# Fitting an antibody to a glutamine amidotransferase domain

How do you bind a surface that is both charged and greasy? On this target, a glutamine amidotransferase type-2 domain-containing protein from Planctomycetota, the site is a stretch of strands and loops where arginines lie among tyrosines, leucines and valines. Covering nonpolar groups is generally favorable, but stripping water from a charge carries a cost.

The target sequence: MTASHLVEGDKFAAIRDYVHNELCQRNQLEKDAFLMAERVLTRGGSPCGFYFCIYGPRSVRLTAVWDLQQGTIFFYDSLGRRAACCQVSDCV

The starting antibody Fv: VH: QVQLVQSGAEVKKPGASVKVSCKASGYTFTDHQMNWVRQAPRQGLEWMGMILVADGESRYAQKFKDRVTMTRDTSTSTVYMELSSLRSEDTAVYYCARSTIIDGLHFSLGYWGQGTLVTVSS VL: DIVMTQTPLSLSVTPGQPASISCRSSESDLSDYDPHFPYWYLHKPGQPPQLLIYLDSDRASGVPDRFSGSGSGTDFTLKISRVEAEDVGVYYCMQDYEGLYTFGGGTKVEIK

All structures and outcomes here are computed predictions, not measurements. Numbering runs sequentially along each chain. Antibody residues carry a VH or VL label, and unlabelled residues belong to the target. Each trial modifies the current lead, initially the starting design, and is compared with it.

Trial 1. With VH Met50→Asp, the binder is predicted to hold the target far less firmly. This CDR-H2 methionine only grazes Leu79, yet the variant has no reliable binding pose. So light a contact hardly explains the loss, though a charge may be unwelcome in nonpolar surroundings.

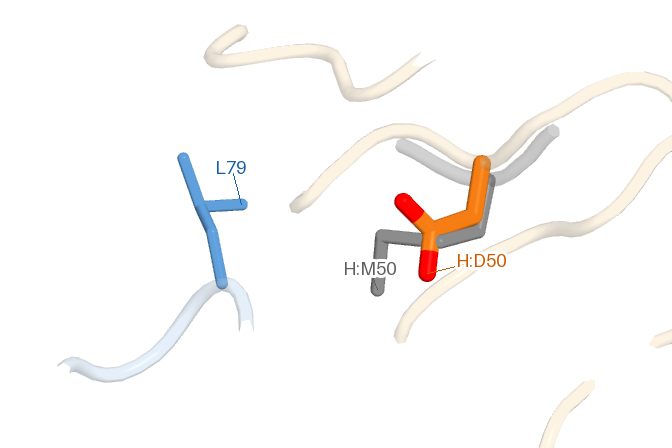
VH Met50→Asp near Leu79, with the variant laid onto the earlier pose, the old side chain gray, the new one orange and target residues blue. The close-ups each come from a single predicted structure, whose polar contacts are dashed; some don't hold up in repeat predictions, and the text doesn't count them.

Trial 2. With VH Thr30→Gln and VL Asp32→Tyr installed, the design is expected to be a roughly equivalent binder. Either residue at VH 30 just brushes Arg58. In CDR-L1, the tyrosine still rests against Arg43 but gives up the aspartate's salt bridge, suggesting that this charge pair is dispensable. Neither mutation is kept.

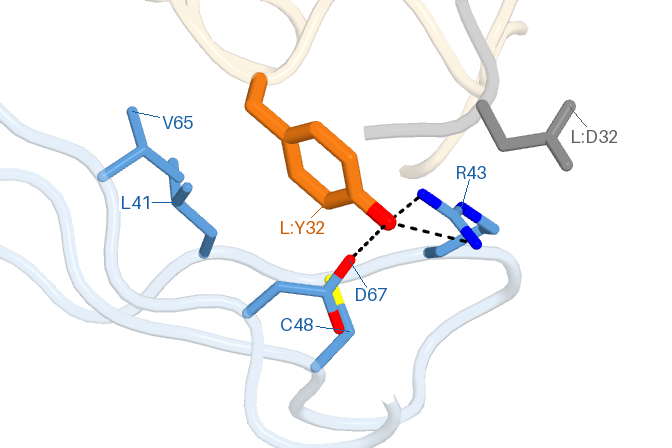
VL Asp32→Tyr near Leu41, Arg43 and Asp67, with the old binder laid onto the new pose.

Trial 3. Here's the deal with VH Asp31→His plus VL Tyr33→Arg: predicted binding is worse. VH Asp31 skims Arg58 and Ser59, while VL Tyr33 lies against Cys48 and Asp67. Removing an acid and adding a base may suit this arginine-rich site poorly, but the new pose is too uncertain to say.

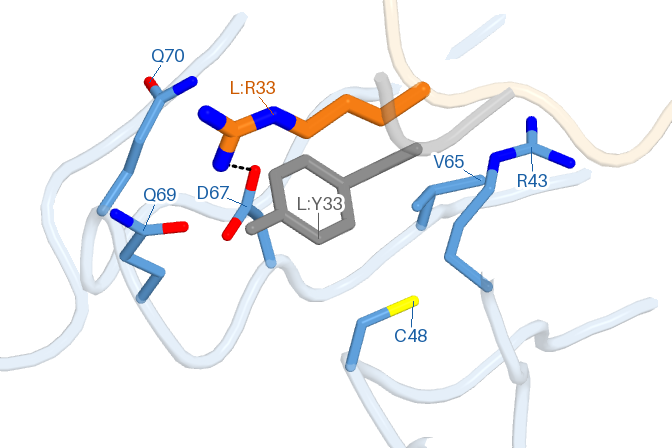
VL Tyr33→Arg with Arg43, Cys48, Val65 and Asp67.

Trial 4. Grafting VH Leu52→Ala onto the current lead loosens its modelled grip. The CDR-H2 leucine nestles against the loop residues Ser78 and Leu79. Alanine is probably too short to cover them, and no dependable pose emerges.

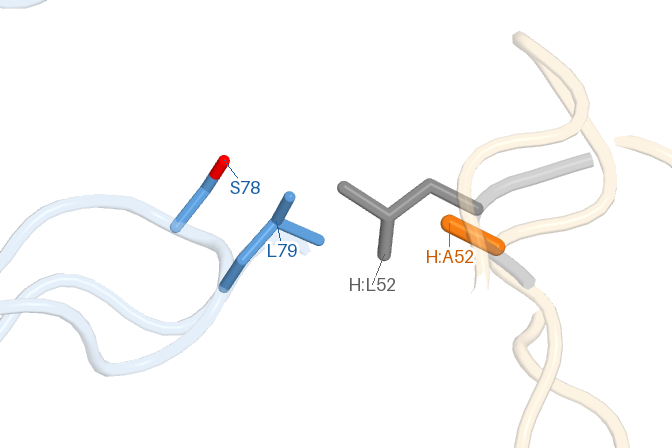
VH Leu52→Ala beside Ser78 and Leu79.

Trial 5. With VH Asp55→Glu and VH Phe107→Trp, the binder is predicted to hold on more firmly. The aspartate has no steady partner, whereas glutamate, one carbon longer, forms a salt bridge with Arg58. In CDR-H3, tryptophan keeps the phenylalanine's contact with Tyr55 but not those with Ser59 and Arg61, and nearby VH Leu105 picks up Leu35. The salt bridge plausibly helps, although the two effects cannot be separated. This variant becomes the current lead.

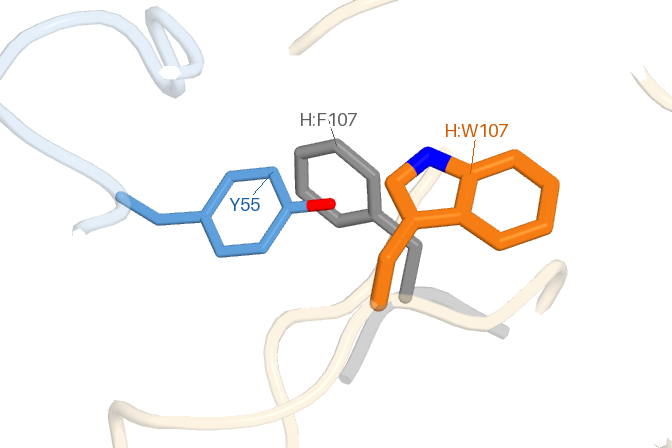
VH Phe107→Trp beside Tyr55, with the old binder laid onto the new pose.

Trial 6. With VL His36→Ala and VL Phe37→Tyr installed, the design is expected to be an inferior binder. The histidine touches Leu41 and Tyr51 and bonds to Arg39 through its backbone, while alanine scarcely reaches Arg39. The phenylalanine sits against Arg39 and Tyr51, but tyrosine finds no lasting contact. Together, the mutations seem to weaken CDR-L1's fit to these strands.

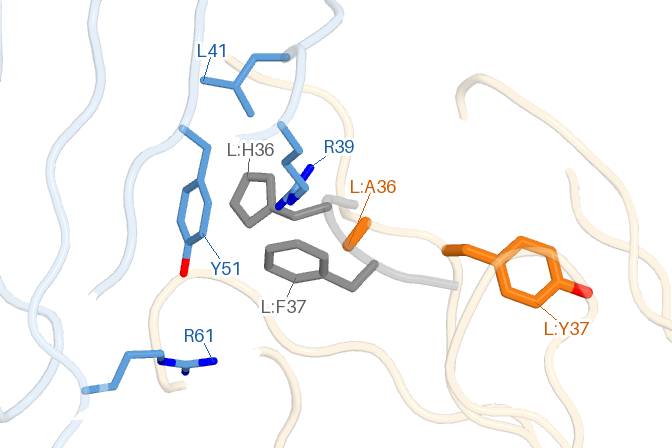
VL His36→Ala and VL Phe37→Tyr with Arg39, Leu41, Tyr51 and Arg61.

Trial 7. As for VL Phe37→Arg plus VL Asp56→Asn, the variant is computed to bind worse. Arginine trades the ring's contacts with Arg39 and Tyr51 for a hydrogen bond to Thr42. In CDR-L2, the neutral asparagine loses the salt bridge to Arg39, and the pose shifts. Each mutation takes a partner from Arg39, so either could be responsible.

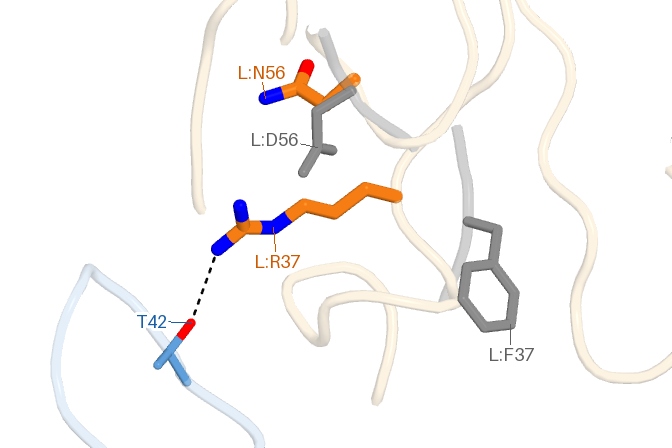
VL Phe37→Arg and VL Asp56→Asn with Thr42, the old binder laid onto the new pose.

Trial 8. Grafting VH Ile101→Tyr and VH Leu105→Lys onto the current lead weakens its predicted grip. Tyrosine preserves the isoleucine's contact with Tyr55 and adds a hydrogen bond to that residue's backbone. Lysine bonds to Tyr55 through its own backbone but abandons the leucine's patch of Leu35, Met36 and Ala37. The new bonds may not repay the lost nonpolar contact.

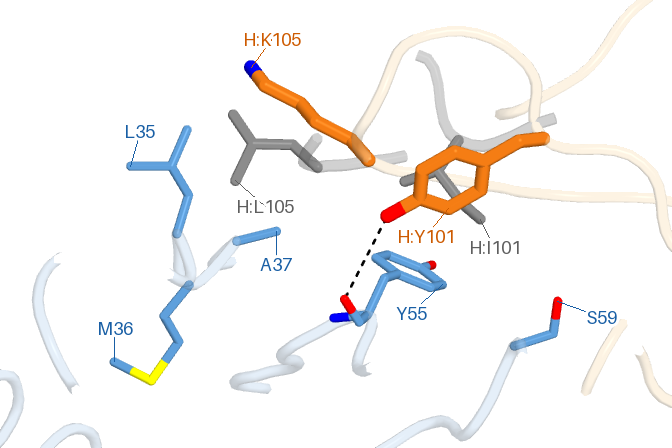
VH Ile101→Tyr and VH Leu105→Lys with Leu35, Met36, Ala37 and Tyr55.

Trial 9. With VH Leu105→Asn alone, the modelled binder holds the target far less firmly. Asparagine also exchanges that patch for a backbone hydrogen bond to Tyr55. The pose moves, and CDR-L1 loses hydrogen bonds to Thr42, Arg43 and Asp67. A hydrophobic side chain here appears to help seat the whole antibody.

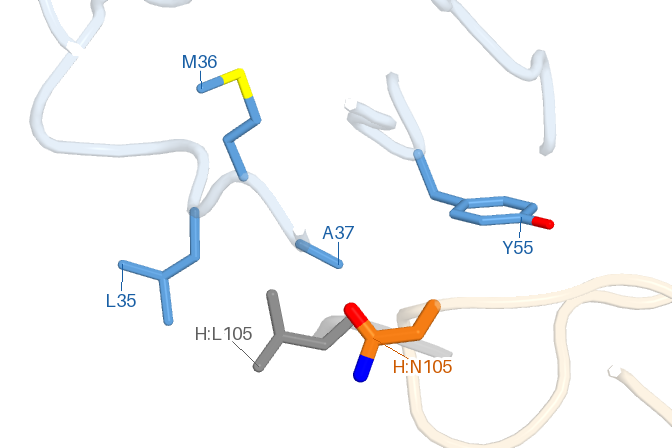
VH Leu105→Asn with Leu35, Met36, Ala37 and Tyr55.

Trial 10. With VH Ala54→Gly installed, the design is expected to be a superior binder. Alanine presses against Arg58, which glycine hardly meets, so the contacts do not explain the gain. Glycine may give CDR-H2 more room or backbone freedom beside that arginine. The mutation joins the current lead.

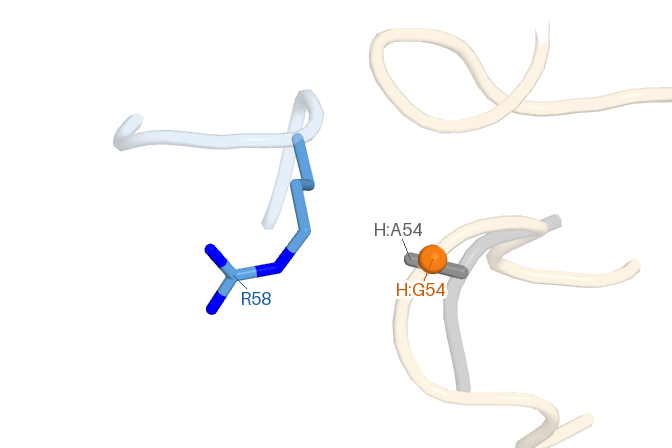
VH Ala54→Gly beside Arg58.

Trial 11. Here's the deal with VH Leu105→Gly plus VL Tyr33→Leu: computed binding is worse. Glycine makes backbone hydrogen bonds to Tyr51 and Tyr55 but has no side chain to cover Leu35, Met36 and Ala37. The new VL leucine retains much of the tyrosine's packing, while losing Arg43 and the hydrogen bond to Asp67. The result fits a need for nonpolar bulk at VH 105, though both mutations may contribute.

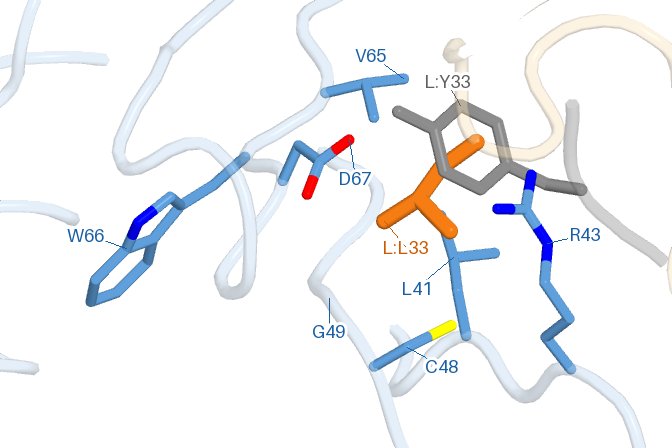
VL Tyr33→Leu among Leu41, Arg43, Cys48, Val65 and Asp67.

Trial 12. Grafting VL His36→Asn onto the current lead leaves its predicted grip about the same. The backbone hydrogen bond to Arg39 survives, and a new bond to the backbone of Val40 may offset the lost contact with Leu41. The current lead keeps its histidine.

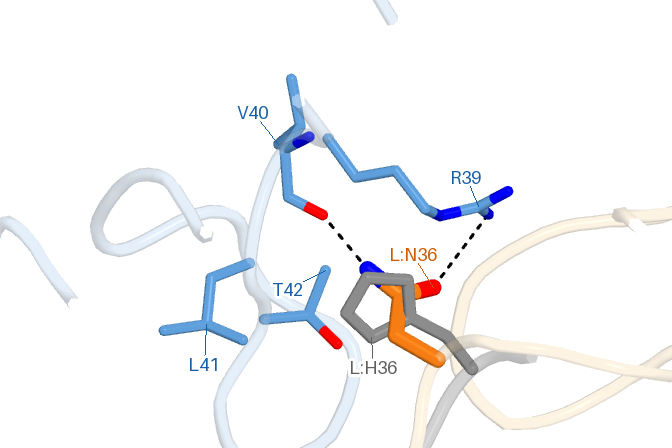
VL His36→Asn alongside Arg39, Val40 and Leu41.

Trial 13. With VL Gly99→Asp and VL Tyr101→Asp, the binder is predicted to hold the target less firmly. Where glycine only skirts Arg61, VL Asp99 forms a salt bridge to it and also contacts Leu79 and Gly80. VL Asp101 loses the tyrosine's hydrogen bond to Arg61 and finds no steady partner, and some CDR-L1 contacts slip. CDR-L3 already carries VL Asp96 and VL Glu98, so more acids may overcrowd it with charge.

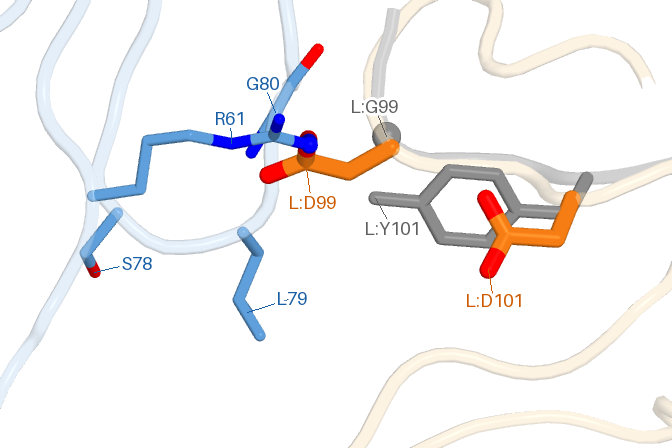
VL Gly99→Asp and VL Tyr101→Asp near Arg61, Leu79 and Gly80, with the old binder laid onto the new pose.

Trial 14. With VH Glu55→Ile installed, the design is expected to be a far inferior binder. The salt bridge to Arg58 disappears, isoleucine settles against Val60, and the pose shifts. Because this mutation comes alone, it supports the idea that an acid reaching Arg58 helps position CDR-H2.

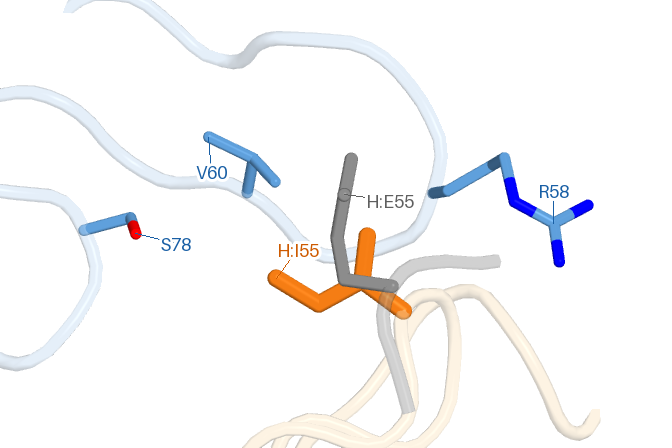
VH Glu55→Ile with Arg58, Val60 and Ser78.

Trial 15. As for VL Asp32→Glu plus VL Tyr101→Leu, the variant is predicted to bind better. Glutamate gives up a backbone hydrogen bond to Arg43 and only brushes Arg82, while leucine loses the tyrosine's bond to Arg61 and has no stable target contact. These local losses do not explain the gain. It may arise elsewhere, since VH Trp107 now meets Arg61 and VH Leu105 reaches Glu38. Both mutations are kept.

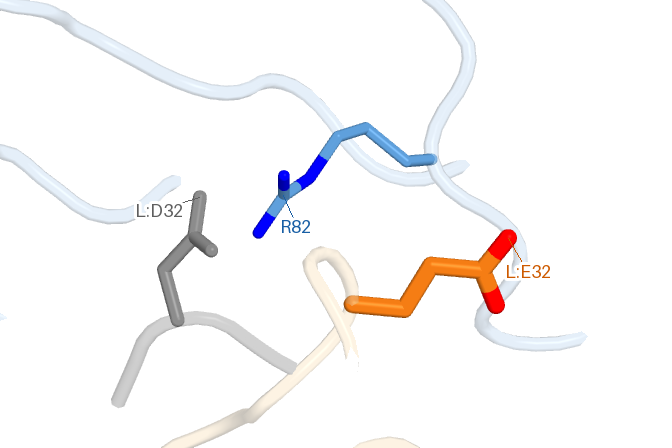
VL Asp32→Glu near Arg82, with the old binder laid onto the new pose.

The best design overall comes from trial 15 and combines VH Ala54→Gly, VH Asp55→Glu, VH Phe107→Trp, VL Asp32→Glu and VL Tyr101→Leu. It is predicted to bind far better than the start, with a confidently modelled interface.

Its sequence: VH: QVQLVQSGAEVKKPGASVKVSCKASGYTFTDHQMNWVRQAPRQGLEWMGMILVGEGESRYAQKFKDRVTMTRDTSTSTVYMELSSLRSEDTAVYYCARSTIIDGLHWSLGYWGQGTLVTVSS VL: DIVMTQTPLSLSVTPGQPASISCRSSESDLSEYDPHFPYWYLHKPGQPPQLLIYLDSDRASGVPDRFSGSGSGTDFTLKISRVEAEDVGVYYCMQDYEGLLTFGGGTKVEIK

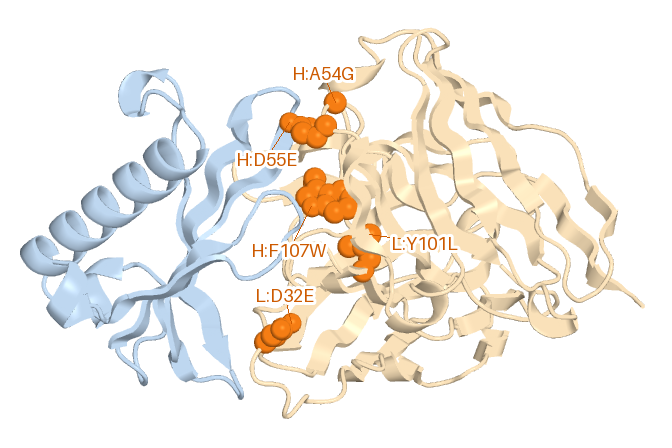
The final complex, with the target pale blue, the binder pale orange and side chains that differ from the start as orange spheres.

So what does this target want? The predictions favor nonpolar side chains at VH 50, 52 and 105, where each lone replacement does harm. In the best design, VH Leu52 covers Ser78 and Leu79, and VH Leu105 lies across Ala37, Glu38, Arg39 and Tyr51. VH Ile101 on Tyr55, VH Trp107 on Arg61 and VL Phe37 on Tyr51 extend the packing. These residues, like VL Tyr33, look worth keeping, though the evidence comes only from paired mutations.

The predictions also favor acids placed to meet particular arginines. The clearest case is VH Glu55 with Arg58, with glycine preferred next door at VH 54. VL Asp34 pairs with Arg82 and VL Asp96 with Arg61, though neither is varied here. VL 32 looks more forgiving, and VL 36 accepts asparagine. On this evidence, avoid shrinking the hydrophobic anchors or making them polar, removing the acid that reaches Arg58, and piling extra negative charge into CDR-L3 just because the site is rich in arginine.